# Reading a Nanobody Interface on a YbaK-Domain Protein

The surface this nanobody covers is a patchwork of loops, strands and helices, with both hydrophobic and charged side chains. It belongs to our target, a YbaK/aminoacyl-tRNA synthetase-associated domain-containing protein from Erysipelothrix. Nothing here is measured: all structures and outcomes are computed predictions.

Target sequence: MKNQYGQQITDLLHELNIEYREDHHEPIFSVEVEIPELPGPQIKYLLVKPKKTEHEFYLILAHDEKHPDLKDLQAQLGTKRLTFPTSEEMSELIGVEFGSLTAASVIADKNHEITVIVDEAINRDDTIGIHPNDNSITYTIAFKDLERYLDHLGYTPRYIPLLDKE

Starting nanobody: EVQLLESGGGLVQPGGSLRLSCAASGRTSGIKRMAWFRQAPGKERELVSEIIWGDDIDYADSVKGRFTISRDNSKNTLYLQMNSLKPEDTAVYYCNAISYSRPVRNEYWGQGTLVTVSS

Predicted complex (target, then binder):
């Protein structure tokens, strides 16, 4: 399922003069779909929330191979136990039930309920891949340009060392 | 695609025990969370227990001390040991899995297995 705010993502990249490499690939509908090799480090996005809370979400950026220790993160954030939102909660927050979730998706977070968490292990001088509005297209941008995108939308990432449970 | 198949439900008297199983098949390497949910007639579906990254376990308050979640990695099977069952535990129990790979998140549900606790 496509990000329903994807055109807004692309328009904002253009407004901010963010250069990007555009790669086309088979549509990604599930984790089982193989995608072509893309440039730069492979970063994943995990959306979590404290147990029994509403309107409080954390979007975690981490290297694809890392399994962030959520109990350690909970302690660093001072929250109740972190868990994954349901598909219904995700749909209400950012309009996706499954499919493409990227840091650019915060454009859909109208009530600013998301806090962006970036693993300190991520090299901020490198690139990151995002989806604009189509799960068959990946934009590769400088990480610093993602920071400009987020800042424009009113998001200041928190840089936190994430322990790997692996 | 991940497929989840529950088994082990049935009729049991109060105070009895049941063990539910959920066999996972397909591309299971991306699974980051597995869980048991239940839905009693006329009520919203509720989380019973979950296991994140294979070892971060939590329980609903109503089942703590009576239910135990576990996983057998060699069989890709999630279990729920239910002891000291009460009539209020009567529900359809669903297995749930969440998988992540960038940028894709998917959620999978089993068909459910009925647990009835009645004298």

Nanobody numbering is sequential along the chain, not by an antibody scheme. Every substitution is in the nanobody, and each design is compared with the template, the best design so far.

## 1. Positions 32 and 101

Problem: Should we expect glutamate in place of Lys32, with arginine in place of Ser101, to change binding?

Solution: Yes, for the better, the prediction says, and both enter the template. In CDR1, Lys32 sits near a like charge, target Lys44, whereas glutamate forms a salt bridge with it. In CDR3, Ser101 rests against target Val31, while the longer arginine reaches target Ile35 and hydrogen-bonds to the backbone of target Val33. Either substitution could be responsible.

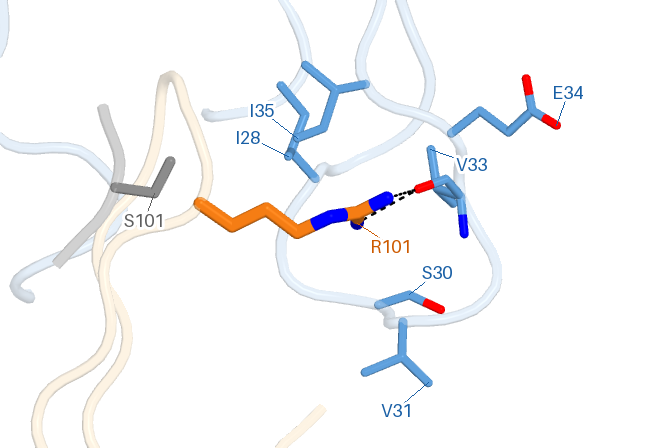
Arginine (orange) in place of Ser101 (gray), near target Val31, Val33 and Ile35 (blue). Only one of the repeated predictions is pictured each time, with dashes for its possible hydrogen bonds; a bond that most other predictions lack is treated as absent in the text.

## 2. Position 50

Problem: Which binds more tightly, the template or a design with lysine in place of Glu50?

Solution: The template is predicted to, by far. Its Glu50, in CDR2, makes a salt bridge with target Arg81 and a hydrogen bond with target Thr83. Lysine plausibly repels that arginine, but the design yields no reliable pose, so its contacts are unknown.

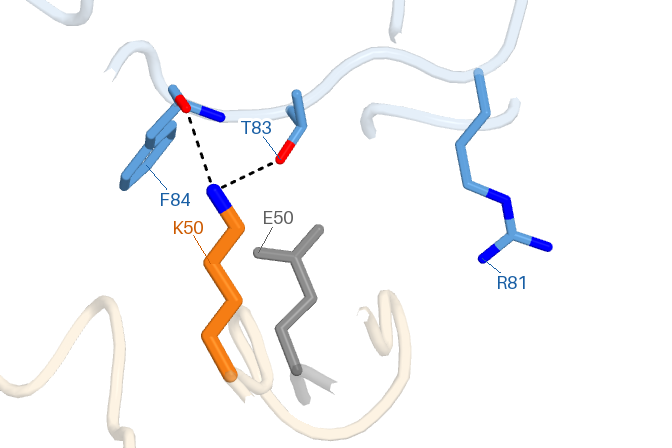
Lysine in place of Glu50, with target Arg81 and Thr83.

## 3. Position 52

Problem: What is the outcome of threonine in place of Ile52?

Solution: A reduction in predicted binding. This CDR2 isoleucine nestles against target Leu70 and Phe84, while threonine only grazes target Arg81 and Phe84. A smaller, polar side chain seems to cover this hydrophobic patch poorly.

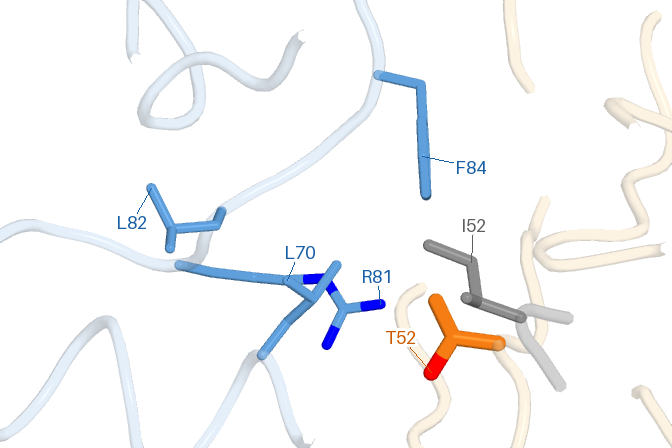
Threonine in place of Ile52, with target Leu70, Arg81 and Phe84.

## 4. Positions 52 and 106

Problem: With serine in place of Ile52 and aspartate in place of Asn106, is the design stronger or weaker?

Solution: Weaker, as modelled. Serine, like threonine, gives up the packing against target Leu70 and Phe84. Position 106, in CDR3, hardly meets the target with either side chain, so suspicion falls on serine, though it is not tested alone.

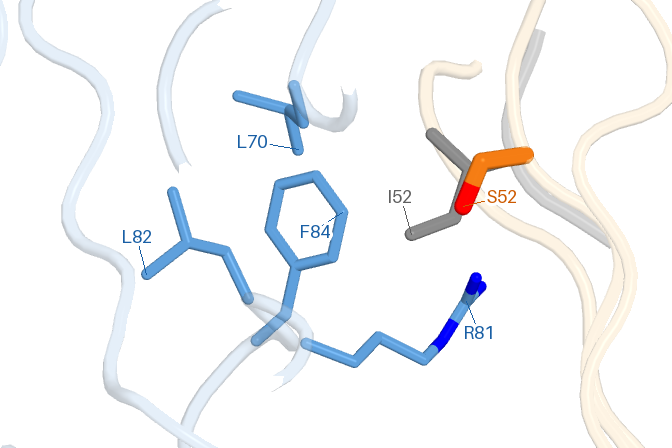
Serine in place of Ile52, with target Leu70, Arg81 and Phe84.

## 5. Positions 32 and 100

Problem: Glutamine in place of Glu32 and arginine in place of Tyr100: keep or toss?

Solution: Toss; predicted binding worsens sharply. Neutral glutamine loses the salt bridge to target Lys44. In CDR3, Tyr100 lies against target Lys44 and Asp64, and arginine pairs with the aspartate but brings positive charge beside the lysine. Both substitutions may therefore hurt the charge balance at one spot.

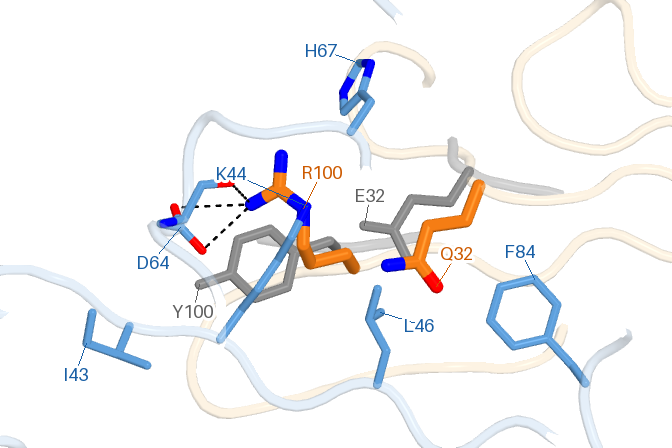
Arginine in place of Tyr100 and glutamine in place of Glu32, with target Lys44, Asp64 and Phe84.

## 6. Positions 102 and 104

Problem: How would histidine in place of Arg102 and isoleucine in place of Val104 change the interaction?

Solution: The prediction shows little change, so the template stays. Histidine loses arginine's salt bridge to target Asp64, but keeps the hydrogen bond to target Gln42 and adds one to the backbone of target Ile43. Isoleucine preserves valine's packing and also meets target Phe29. Gains and losses in CDR3 may cancel.

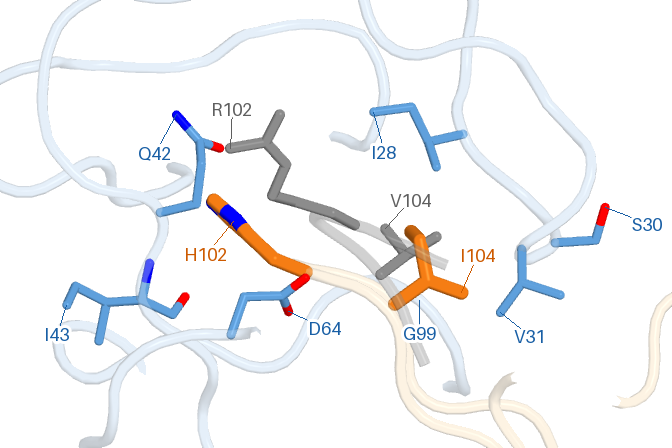
Histidine in place of Arg102 and isoleucine in place of Val104, with target Ile28, Gln42, Ile43 and Asp64.

## 7. Position 50

Problem: Should tyrosine in place of Glu50 leave binding intact, or change it?

Solution: Change it, and much for the worse by prediction. Tyrosine leans on target Thr83 but loses both the hydrogen bond there and the salt bridge to target Arg81. Since tyrosine is uncharged, simply losing glutamate's interactions appears costly.

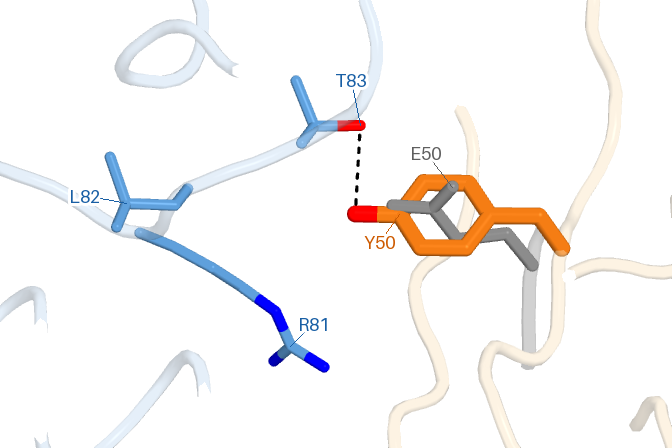
Tyrosine in place of Glu50, with target Arg81 and Thr83.

## 8. Position 103

Problem: Compare phenylalanine in place of Pro103 with the template: which binds more tightly?

Solution: The phenylalanine design is predicted to, and becomes the template. Proline, in CDR3, touches target Ile28 and His131, and the aromatic ring extends that packing to target Tyr45 and Thr102. Backbone hydrogen bonds also appear from Phe103 to target Leu101 and from the binder's Arg102 to target Tyr45. Phenylalanine offers more surface and a backbone NH, which proline lacks; both may help seat the loop.

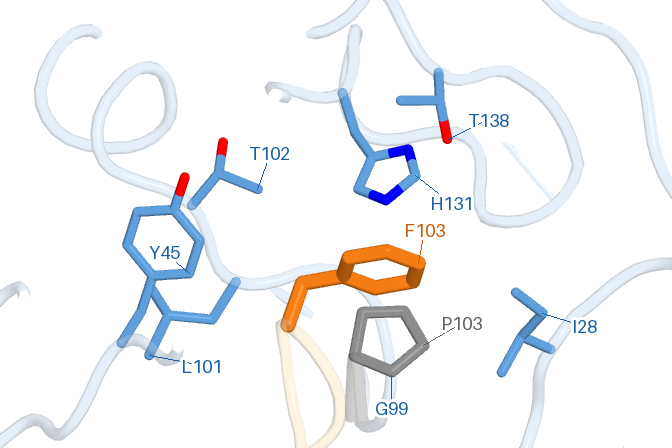
Phenylalanine in place of Pro103, with the old binder overlaid on the new pose, near target Ile28, Tyr45, Leu101 and His131.

## 9. Positions 27 and 59

Problem: What comes of lysine in place of Arg27 and asparagine in place of Tyr59?

Solution: No meaningful shift is predicted, and neither is adopted. In CDR1, lysine lies against target Glu32 as arginine does. In CDR2, Tyr59 only brushes target Lys51, so asparagine's lack of lasting contact probably costs little.

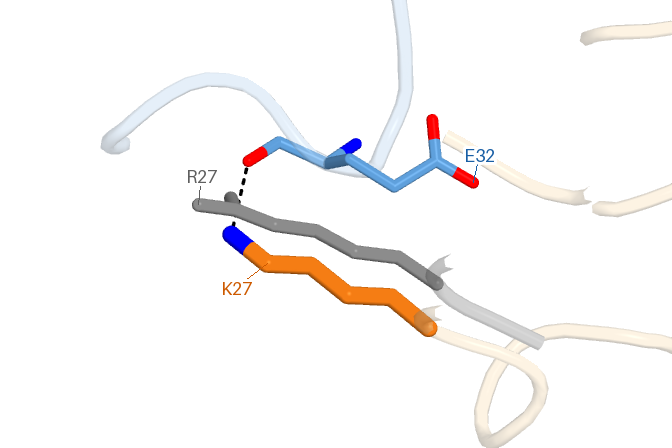
Lysine in place of Arg27, with target Glu32.

## 10. Positions 30 and 57

Problem: Do alanine in place of Gly30 and threonine in place of Ile57 make a stronger or weaker binder?

Solution: Stronger, as computed, and both join the template. In CDR1, glycine has no stable contact, whereas alanine's methyl group meets target Val31, and the binder's Arg27 gains a hydrogen bond to that valine's backbone. Position 57, in CDR2, skims target Arg81 either way. Alanine is the likelier contributor, but is not tested separately.

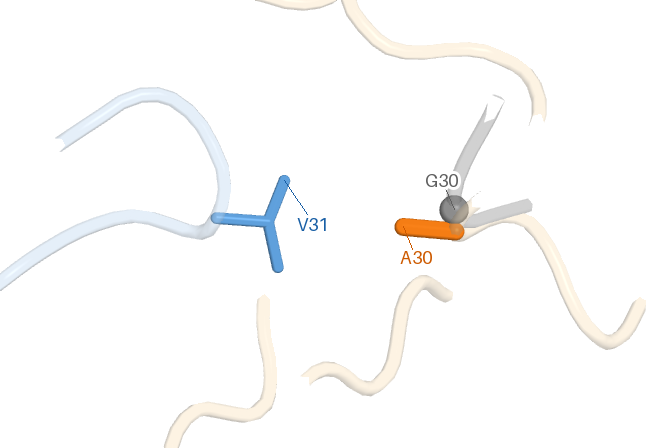
Alanine in place of Gly30, with target Val31.

## 11. Position 29

Problem: Glutamate in place of Ser29: keep or toss?

Solution: Either; predicted binding is about the same, and we keep serine. This CDR1 position goes from grazing target His67 to hydrogen-bonding with it through the binder's backbone. The new carboxylate finds no partner, which may explain the indifference.

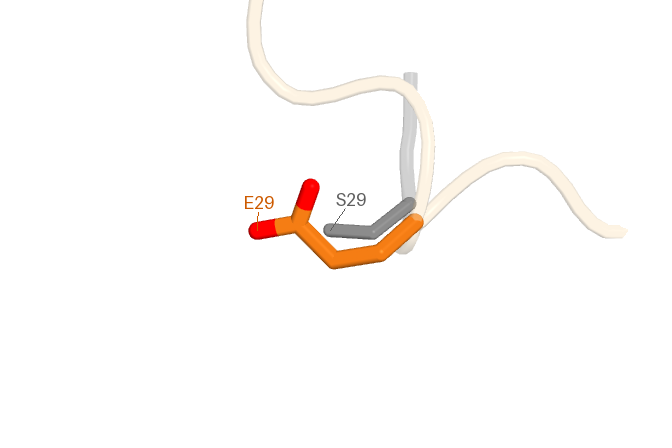
Glutamate in place of Ser29, with no target residue near enough to draw.

## 12. Positions 53 and 101

Problem: How would leucine in place of Trp53 and proline in place of Arg101 affect the interaction?

Solution: They are predicted to weaken it. In CDR2, leucine retains tryptophan's contact with target His67 and Glu166 but lets go of target Lys165. Proline touches target Ser30 and forfeits arginine's hydrogen bonds to the backbone of target Val31 and Val33, having no donor to offer. Either loss could matter.

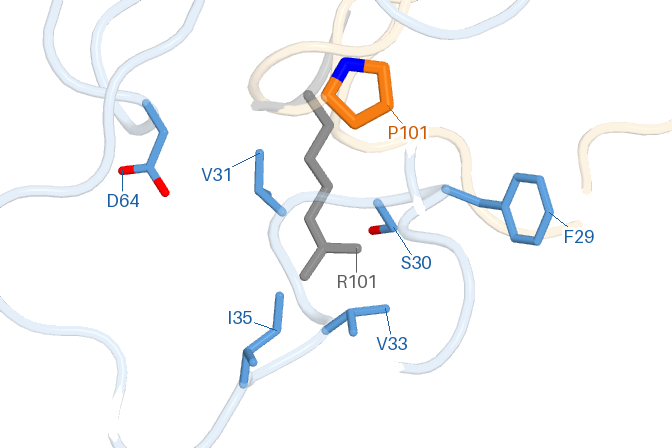
Proline in place of Arg101, with target Ser30, Val31 and Val33.

## 13. Positions 50 and 101

Problem: Should we expect leucine in place of both Glu50 and Arg101 to leave binding intact?

Solution: No, modelled binding changes for the worse. Leu50 scarcely reaches target Thr83 and cannot pair with target Arg81. Leu101 still lies against target Val31 and Ile35, but arginine's hydrogen bonds are gone. Hydrophobic contact seems a poor exchange, though we cannot divide the blame.

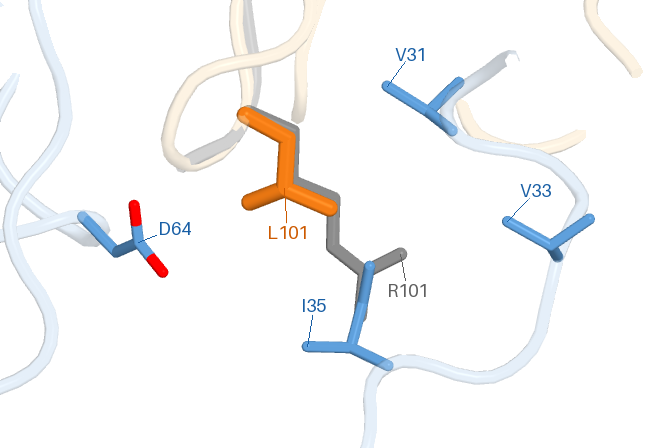
Leucine in place of Arg101, with target Val31, Val33 and Ile35.

## 14. Positions 53 and 106

Problem: Which binds more tightly, the template or a design with asparagine in place of Trp53 and glycine in place of Asn106?

Solution: Neither; the predictions look equivalent, and the template stands. Asn53 keeps only tryptophan's packing against target Lys165. Glycine loses the hydrogen bonds that Asn106 now makes to the backbone of target Phe29 and Val31. The binder's Ile52 and Asp55 gain contacts, but why the losses cost so little is unclear.

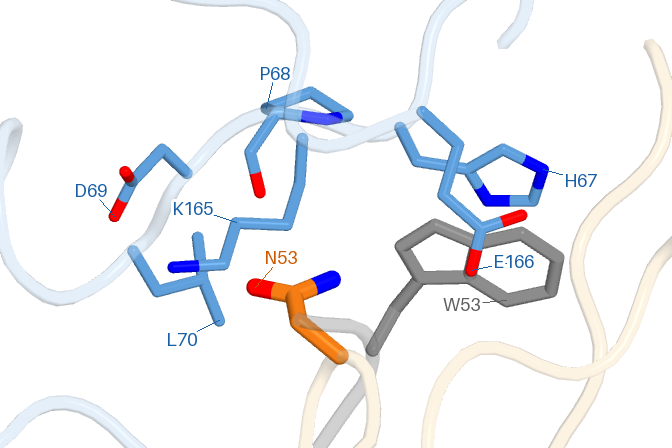
Asparagine in place of Trp53, with target His67, Lys165 and Glu166.

## 15. Positions 50 and 102

Problem: What is the outcome of tryptophan in place of Glu50 and tyrosine in place of Arg102?

Solution: A predicted reduction. Tryptophan rests against target Arg81 without a salt bridge, repeating a familiar loss. Tyrosine keeps arginine's backbone hydrogen bonds but trades the hydrogen bond to target Gln42 for packing against target Ile28 and Leu38. Both substitutions may contribute.

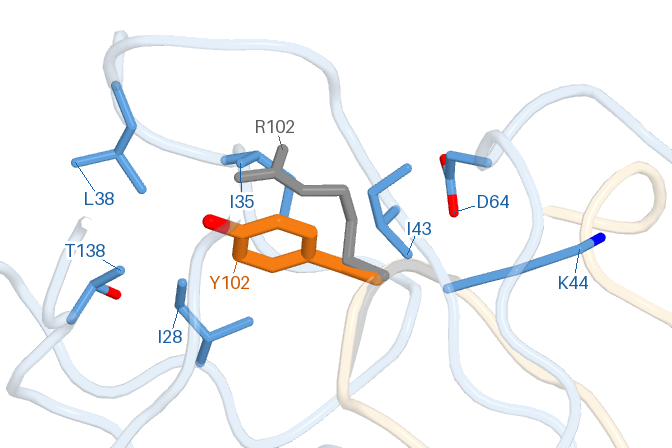
Tyrosine in place of Arg102, with target Ile28, Ile35, Leu38 and Asp64.

## 16. Positions 26 and 102

Problem: With leucine in place of Gly26 and lysine in place of Arg102, is binding stronger or weaker?

Solution: Weaker, in the prediction. Lysine reproduces arginine's contacts, and leucine, in CDR1, presses on target Glu32, which glycine merely skirts. However, the binder's Val2 and Arg27 lose backbone hydrogen bonds to that glutamate. Leucine may disturb this edge, though lysine is not cleared.

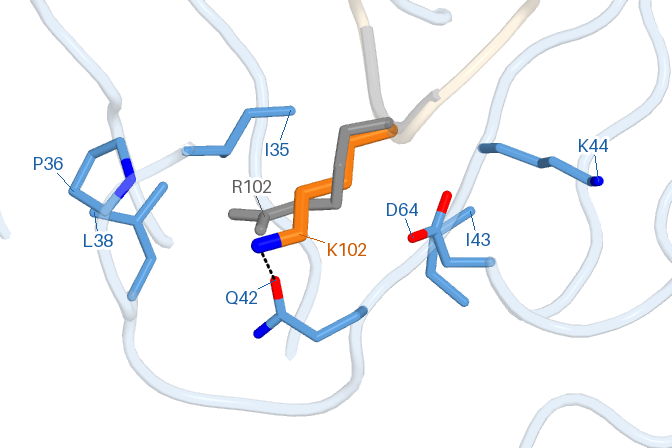
Lysine in place of Arg102, with target Ile35, Gln42 and Asp64.

## What this target wants

The best design overall is design 10, which carries Ala30, Glu32, Thr57, Arg101 and Phe103. It is predicted to bind far better than the starting nanobody, with a confidently modelled interface.

Final nanobody: EVQLLESGGGLVQPGGSLRLSCAASGRTSAIERMAWFRQAPGKERELVSEIIWGDDTDYADSVKGRFTISRDNSKNTLYLQMNSLKPEDTAVYYCNAISYRRFVRNEYWGQGTLVTVSS

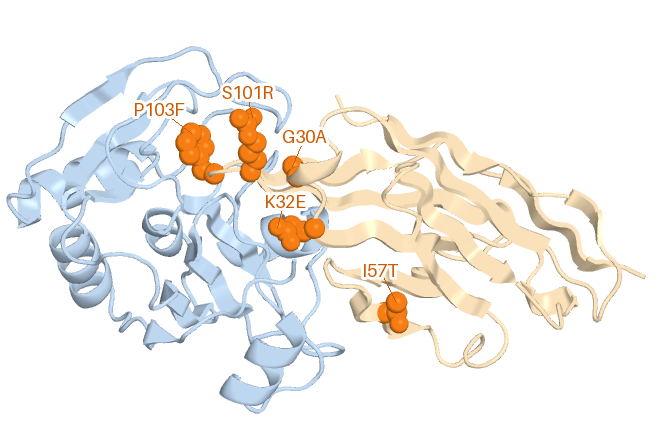
The final complex, with the target in pale blue, the binder in pale orange and the side chains that differ from the start as orange spheres.

The predictions favor acidic side chains facing the target's positive charges: the binder's Glu50 against target Arg81 and, on evidence from paired substitutions, its Glu32 against target Lys44. They favor hydrophobic bulk at binder position 52, over target Leu70 and Phe84, and phenylalanine at 103, beside target Tyr45 and His131. Less certainly, they favor alanine at 30 against target Val31, tyrosine at 100, and arginine at 101 to donate hydrogen bonds to the target's backbone.

They argue against removing the acid at 50, putting small polar residues at 52, or placing positive charge near target Lys44. Binder position 29 appears forgiving, as do 53 and 106 in at least one combination, so an additional contact alone is no promise of better predicted binding.